The target is a DUF6950 domain-containing protein from Sphingomonas.

Target sequence: MSAVMIRRRDAAQATLDHFSGRPFAWGGSDCARLIAWHLRRLGYKPGLSRGGPYKSALGAHRALARAGFASLDQWLEWMGLAPIPPAAAIVGDIVKGTGDDVFGALGVCLGNGRLLGYSEEAEGAVVMQAIDLAAAWRAEPR

Starting antibody Fv, numbered sequentially along each chain: VH: QVQLQESGPGLVKPSQTLSLTCSFSGFSLSDKYNEVGWIRQPSGKGLEWLAHISGYDLRAYNPSLKSRLTISKDTSKNQVSLKITSVTAADTAVYFCAHGRILQFGLRYWGQGTLVTVSS VL: DIQMTQSTSSLSASVGDRVTITCRASQSVYNALNWYQQKPGKAVKLLIYYADDLQSGVPSRFSGSGSGTDYTLTISSLQQEDFATYFCQQDLNNLWTFGQGTKLEIK

Structure prediction before any mutation:
Amino acid sequence: MSAVMIRRRDAAQATLDHFSGRPFAWGGSDCARLIAWHLRRLGYKPGLSRGGPYKSALGAHRALARAGFASLDQWLEWMGLAPIPPAAAIVGDIVKGTGDDVFGALGVCLGNGRLLGYSEEAEGAVVMQAIDLAAAWRAEPR
Amino acid sequence: QVQLQESGPGLVKPSQTLSLTCSFSGFSLSDKYNEVGWIRQPSGKGLEWLAHISGYDLRAYNPSLKSRLTISKDTSKNQVSLKITSVTAADTAVYFCAHGRILQFGLRYWGQGTLVTVSS
Amino acid sequence: DIQMTQSTSSLSASVGDRVTITCRASQSVYNALNWYQQKPGKAVKLLIYYADDLQSGVPSRFSGSGSGTDYTLTISSLQQEDFATYFCQQDLNNLWTFGQGTKLEIK
Repeated sequence: MSAVMIRRRDAAQATLDHFSGRPFAWGGSDCARLIAWHLRRLGYKPGLSRGGPYKSALGAHRALARAGFASLDQWLEWMGLAPIPPAAAIVGDIVKGTGDDVFGALGVCLGNGRLLGYSEEAEGAVVMQAIDLAAAWRAEPR
Repeated sequence: QVQLQESGPGLVKPSQTLSLTCSFSGFSLSDKYNEVGWIRQPSGKGLEWLAHISGYDLRAYNPSLKSRLTISKDTSKNQVSLKITSVTAADTAVYFCAHGRILQFGLRYWGQGTLVTVSS
Repeated sequence: DIQMTQSTSSLSASVGDRVTITCRASQSVYNALNWYQQKPGKAVKLLIYYADDLQSGVPSRFSGSGSGTDYTLTISSLQQEDFATYFCQQDLNNLWTFGQGTKLEIK
């Protein structure tokens, strides 16, 4: 396994271990923090520090805007993650489902048709099937 | 030491439901990262994946067989079961179960297989 | 779904030979490609995972290579115990598919 792929696998594993079973909380353990935490393991600087903790989806949306971003998609591309076809996503890449909340259904690709993300029906982040992905971004380790 | 053992009926008549059980030791599906898959091999032919299930209760099925397959787990018994409905002679094969793990590639441990013959 | 093709169904070689077995995917699988060994009367054995990673306990004479759609299993110096059928398998997605197998026969 290449050094790059080892970094991708290790970051995905660490993110899975850290967030699995950790209750969802806006401003605590939420979708944006999961993605940011994962990308820091790949050497990125996510830049969401100005958002501060909020207890609601509206507060999270406002925090994103204060950080200078209209969407999480824009935030990912600002960090330098290139959009890719969803079918090309590999371990460690960022994927987006068809969810309709303020953070969407962003998750971390785990390979084998799986992703790590939050579901409203589960305690903490869970492994889910990567079905009907709307978008993906290449997260090359830095 | 991971070990898996398949058990099944040996002989099944056409149109019946084939039920298979994978009993395993050395891991548990209470560790949600673990998974078990079912693969079959008709005599003189290649391997065909059928289904898999994880400790996260994520299930996947071979699309060509999906309407006939049901995979389930019993975590406390360390068992995974597969049912195949409406069997025909084309379902005659050796059936294997195998252990995999999320974020690890490859099916690392396999059972010895169990022969199932579909015959009148 | 992703089709896996092993163009050679059987090949013969002598002990000591360098043997290569090829596998082609119908689309890129981004190294999500594994190799298995099957011997009569024995459990199937994982040899190589993620295109080029050697599974624990597998002899170093086995190696994997390739990228994109084209992948290769190599045995650098064939031994008598290497007589078997070899399968490639993709696990890029949750709809796993196997190649049809290559039977290695020792002359």

Every structure here, and every gain, loss or tie in binding, is a computational estimate rather than a measurement.

## Variant 1

Q: The starting design is the first template. Its light-chain Tyr30 (CDR-L1) rests against target Ala88 and Ile90, and light-chain Asn93 (CDR-L3) grazes target Asn112 and Gly113. Is threonine in place of Tyr30, with glutamine in place of Asn93, an improvement or a regression?

A: A predicted regression, so the template stays. No reliable pose emerges. Threonine may be too small to cover the nonpolar patch, but the effects of the two mutations cannot be separated.

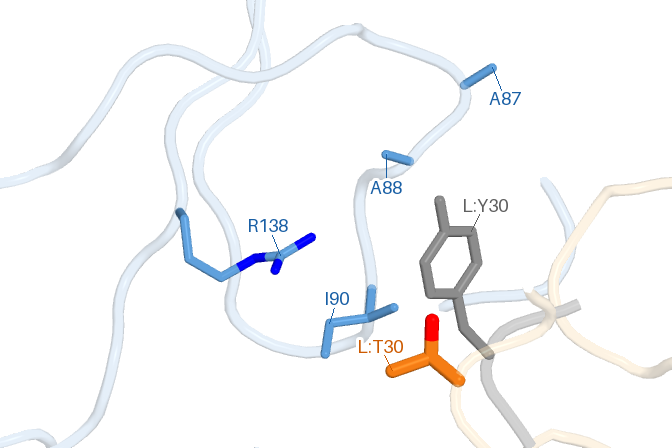
Threonine in place of light-chain Tyr30, with target Ala88 and Ile90 (old side chain gray, new one orange, target residues blue). Only one of the repeated predictions is pictured each time, with dashes for its possible hydrogen bonds; the discussion ignores those that don't recur across predictions.

## Variant 2

Q: Light-chain Tyr49, in the framework, only brushes target Met1. With lysine in place of Tyr49, does the variant bind less or more tightly than the template?

A: Far more tightly, by prediction, and it becomes the template. The lysine makes no lasting target contact, and light-chain Asp53 loses its hydrogen bond to the backbone of target Met1. The contacts do not explain the gain.

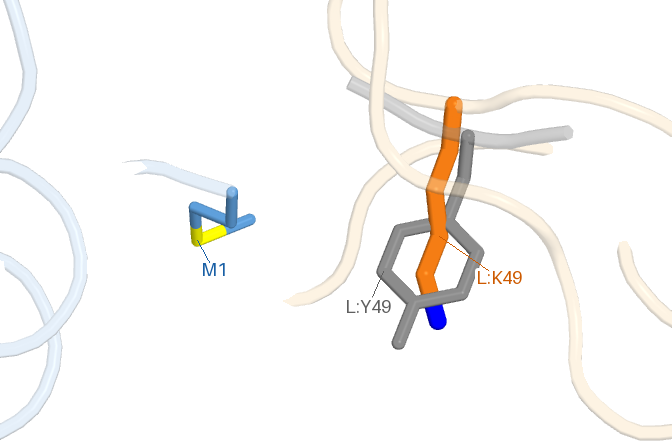
Lysine in place of light-chain Tyr49, with target Met1.

## Variant 3

Q: Light-chain Asn93 lies just within reach of target Asn112 and Gly113. With glycine in place of Asn93, how does binding compare with the template's?

A: It is modelled as about the same, and the mutation is not kept. Glycine has the same faint contacts, suggesting that the asparagine side chain contributes little.

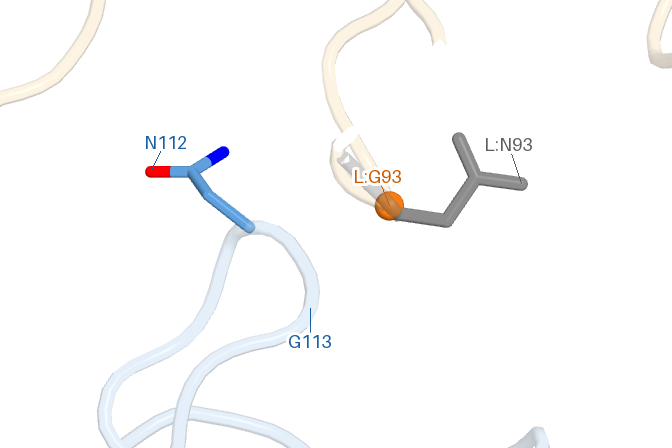
Glycine in place of light-chain Asn93, with target Asn112 and Gly113.

## Variant 4

Q: In CDR-H1, heavy-chain Tyr33 lies against target Leu16 and hydrogen-bonds to target Asp17, while heavy-chain Glu35 forms a salt bridge with target Arg114. How do tryptophan in place of Tyr33 and tyrosine in place of Glu35 together change affinity?

A: They lower predicted affinity sharply, and the template stands. Tryptophan meets target Leu16 and Val127 but lacks the hydrogen bond, and the new tyrosine scarcely reaches target Asn112 and Arg114. Heavy-chain Ile102 gains contact with target Leu110. The lost polar interactions probably outweigh the added packing, though neither mutation is tested alone.

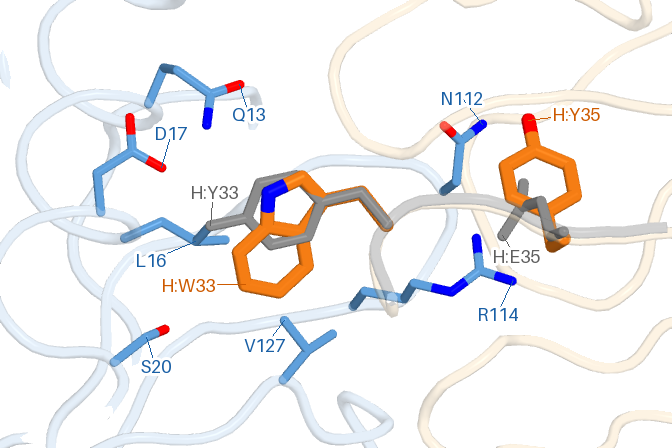
Tryptophan and tyrosine in place of heavy-chain Tyr33 and Glu35, with target Leu16, Asp17, Arg114 and Val127.

## Variant 5

Q: Heavy-chain Tyr56 (CDR-H2) leans on target Val127. Does phenylalanine in place of Tyr56 enhance binding?

A: No, predicted binding is much weaker, and tyrosine stays. The variant cannot be placed on the target with confidence. Only the hydroxyl is removed, so it may have a polar role. It bonds to target Ser20 in the starting design, though that bond is not consistently seen.

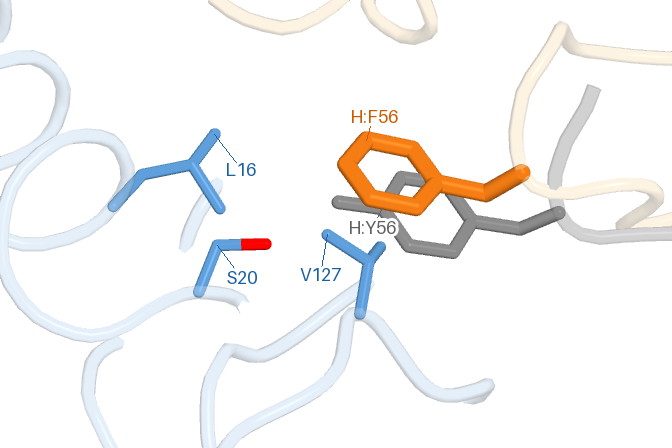
Phenylalanine in place of heavy-chain Tyr56, with target Leu16, Ser20 and Val127.

## Variant 6

Q: Light-chain Asp52 (CDR-L2) has only glancing contact with target Met1. Which way does affinity move with tyrosine in place of Asp52?

A: Steeply downward in the prediction, so aspartate is retained. Tyrosine finds no stable partner on the target, and the contacts leave so large a loss unexplained.

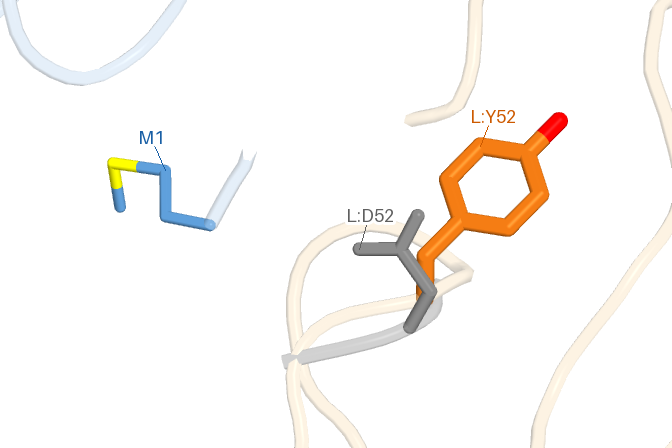
Tyrosine in place of light-chain Asp52, with target Met1.

## Variant 7

Q: Light-chain Asn93 still skims target Asn112 and Gly113. Is threonine in place of Asn93 an improvement or a regression?

A: A computed improvement, and it joins Lys49 in the template's light chain. Its contacts remain just as faint. Since glycine is neutral here and glutamine appears only in a losing pair, threonine's branched side chain may help by steadying the loop.

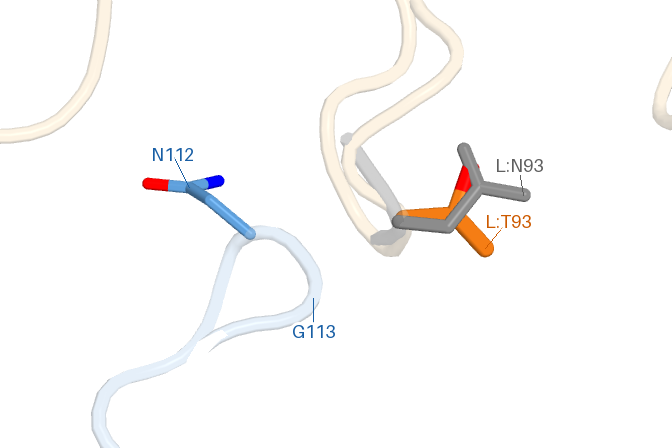
Threonine in place of light-chain Asn93, with target Asn112 and Gly113.

## Variant 8

Q: Heavy-chain Arg59 (CDR-H2) hydrogen-bonds through its backbone to target Gln129. Is binding looser or tighter with glutamine in place of Arg59?

A: It is expected to be about equally tight, and the template is unchanged. Glutamine keeps the bond, as is reasonable for an interaction that does not use the side chain.

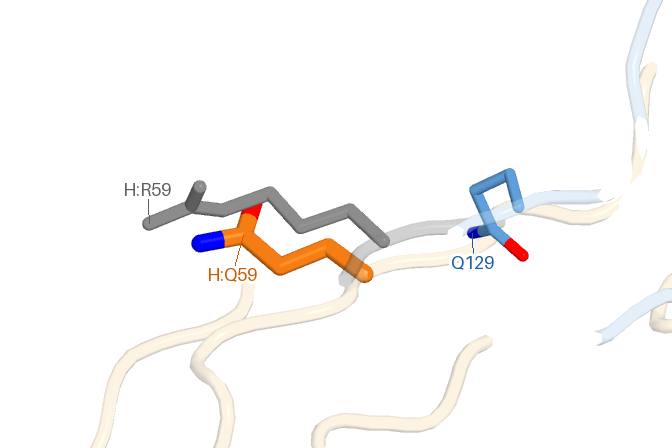
Glutamine in place of heavy-chain Arg59, with target Gln129.

## Variant 9

Q: Light-chain Asp91 (CDR-L3) sits against target Asn112 and hydrogen-bonds to it through both backbone and side chain. How does the variant with proline in place of Asp91 bind?

A: Far more weakly than the template, by prediction, so it is set aside. Proline hardly touches target Asn112. Light-chain Trp96 now bonds to that residue and light-chain Leu92 meets target Ile90, but contacts with target Met1, Ala88 and Val126 are lost elsewhere. Proline lacks a polar side chain and constrains the backbone, which probably costs both bonds and shifts the fit.

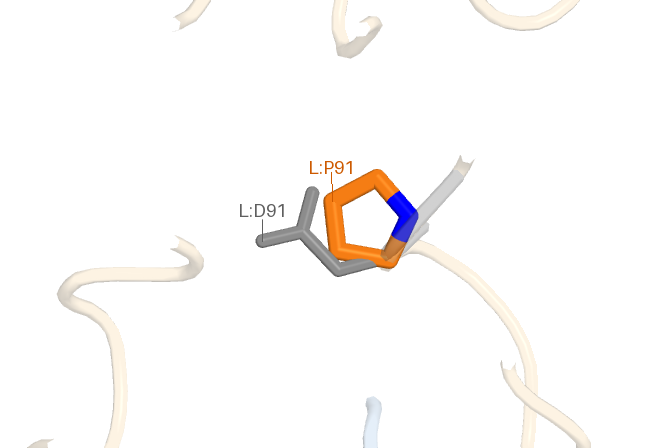
Proline in place of light-chain Asp91, with the template overlaid on the variant's pose.

## Variant 10

Q: Heavy-chain Tyr33 contacts target Leu16 and Asp17, and light-chain Leu92 (CDR-L3) shares a backbone hydrogen bond with target Gly113. How do glutamate in place of Tyr33 and histidine in place of Leu92 change affinity?

A: They raise computed affinity, and both enter the template. Glutamate keeps contact with target Leu16 and bonds to target Gln13, although it lies near the like charge of target Asp17. Histidine bonds to the backbone of target Ala87, while its own backbone pairs with target Asn112 and Gly113. Heavy-chain Tyr56 and Ile102 lose some contacts. The new hydrogen bonds may outweigh these costs, but neither mutation can be credited alone.

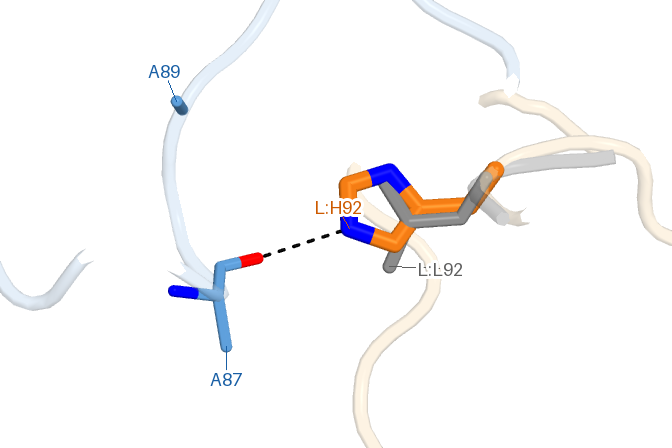
Histidine in place of light-chain Leu92, with target Ala87 and Ala89.

## Variant 11

Q: Heavy-chain Glu35 holds its salt bridge with target Arg114. Does glutamine in place of Glu35 enhance binding?

A: No, it greatly reduces predicted binding, and glutamate stays. No trustworthy pose is found. Glutamine is similar in size but uncharged, which points to the charge pair as an anchor of the interface.

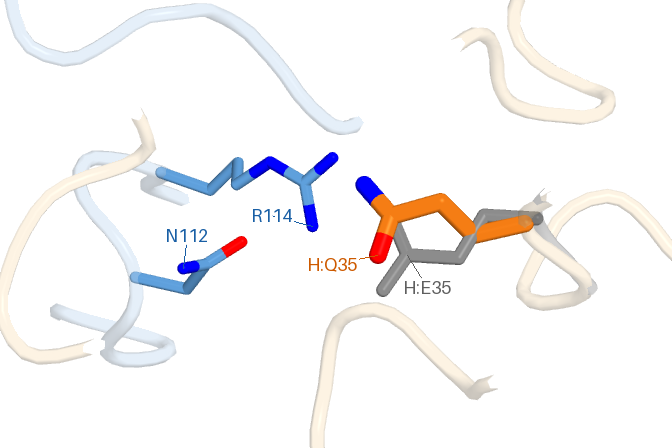
Glutamine in place of heavy-chain Glu35, overlaid on the template's pose, with target Asn112 and Arg114.

## Variant 12

Q: Heavy-chain Leu103 (CDR-H3) nestles among target Ala12, Gln13, Val91 and Leu110. Which way does affinity move with threonine in place of Leu103?

A: Modelled affinity stays about level, and leucine is kept. Threonine touches only target Gln13, adding a hydrogen bond to it. Among other shifts, heavy-chain Ile102 gains contacts with target Asn112 and Arg114, while heavy-chain Phe105 leaves target Val91. The new interactions may offset the lost packing.

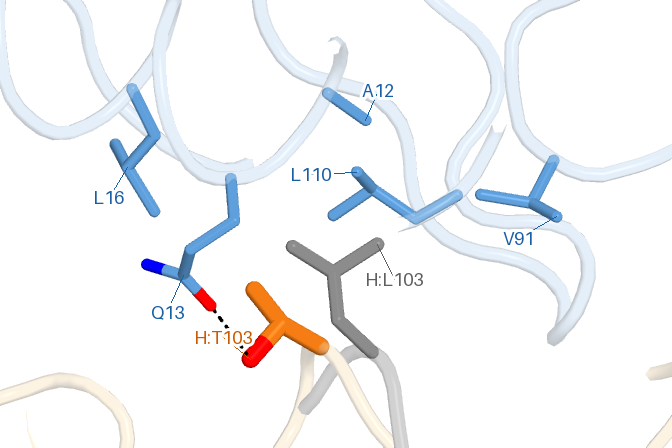
Threonine in place of heavy-chain Leu103, with target Ala12, Gln13, Val91 and Leu110.

## Variant 13

Q: Light-chain Tyr50 (CDR-L2) lies against target Met1 and Met5. Is phenylalanine in place of Tyr50 an improvement or a regression?

A: Neither; it is predicted to be on par, and the template stands. Phenylalanine meets both methionines, though heavy-chain Leu103 loses touch with target Val91. The hydroxyl appears dispensable against these nonpolar partners.

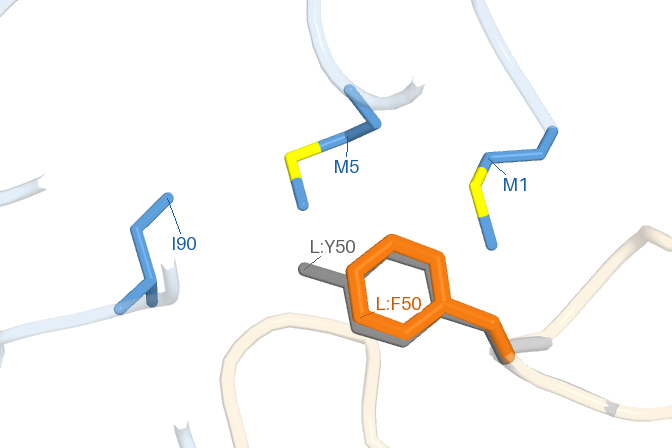
Phenylalanine in place of light-chain Tyr50, with target Met1, Met5 and Ile90.

## Variant 14

Q: Light-chain His92 hydrogen-bonds to the target backbone at Ala87, Asn112 and Gly113. Is binding weaker or stronger with lysine in place of His92?

A: It is computed to be about equal, so histidine remains. Lysine bonds to the target backbone at Ala87, Ala89 and Gly113. Elsewhere, contacts are gained at target Asn112, Arg114 and Val126 and lost at target Ile90 and Val91. Either side chain can donate a hydrogen bond to a backbone carbonyl, which may explain the tie.

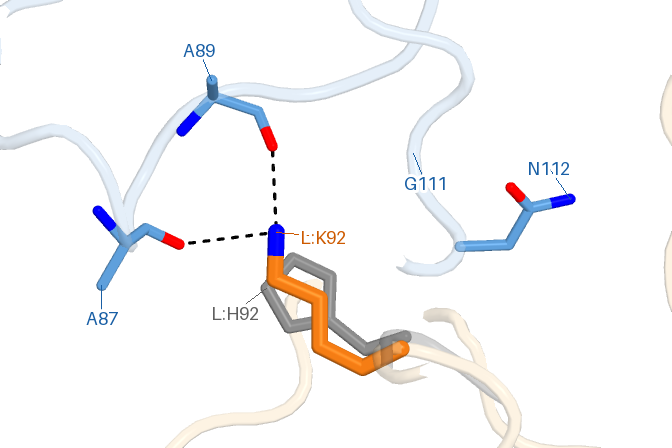
Lysine in place of light-chain His92, with target Ala87, Ala89 and Asn112.

## What the predictions favor

The best design is variant 10, predicted to bind far better than the start. It carries heavy-chain Glu33 and light-chain Lys49, His92 and Thr93.

Final sequence: VH: QVQLQESGPGLVKPSQTLSLTCSFSGFSLSDKENEVGWIRQPSGKGLEWLAHISGYDLRAYNPSLKSRLTISKDTSKNQVSLKITSVTAADTAVYFCAHGRILQFGLRYWGQGTLVTVSS VL: DIQMTQSTSSLSASVGDRVTITCRASQSVYNALNWYQQKPGKAVKLLIKYADDLQSGVPSRFSGSGSGTDYTLTISSLQQEDFATYFCQQDHTNLWTFGQGTKLEIK

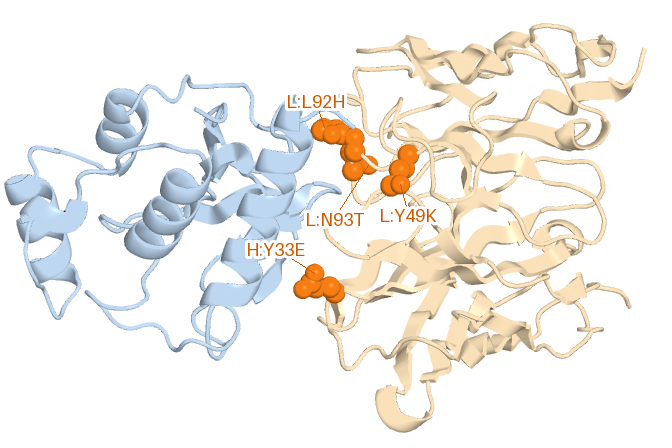
The final complex, with the target pale blue, the binder pale orange and side chains that differ from the start as orange spheres.

In this confidently modelled interface, the predictions favor a negative charge at heavy-chain position 35, facing target Arg114, and tyrosine with its hydroxyl at heavy-chain position 56. Light-chain residues 91 to 94 hold the target's Asn112–Gly113 loop largely through backbone hydrogen bonds. They do best with aspartate at 91, threonine at 93 and possibly a side-chain hydrogen-bond donor at 92, whose benefit is seen only alongside heavy-chain Glu33.

Aromatic rings at light-chain positions 30 and 50 cover nonpolar patches, with tyrosine or phenylalanine serving at 50. Lysine is strongly favored at light-chain position 49 despite having no steady contact. Heavy-chain positions 59 and 103 tolerate glutamine and threonine, respectively.

The predictions argue against neutralizing heavy-chain Glu35, removing the hydroxyl of heavy-chain Tyr56, or placing proline at light-chain position 91 or tyrosine at light-chain position 52.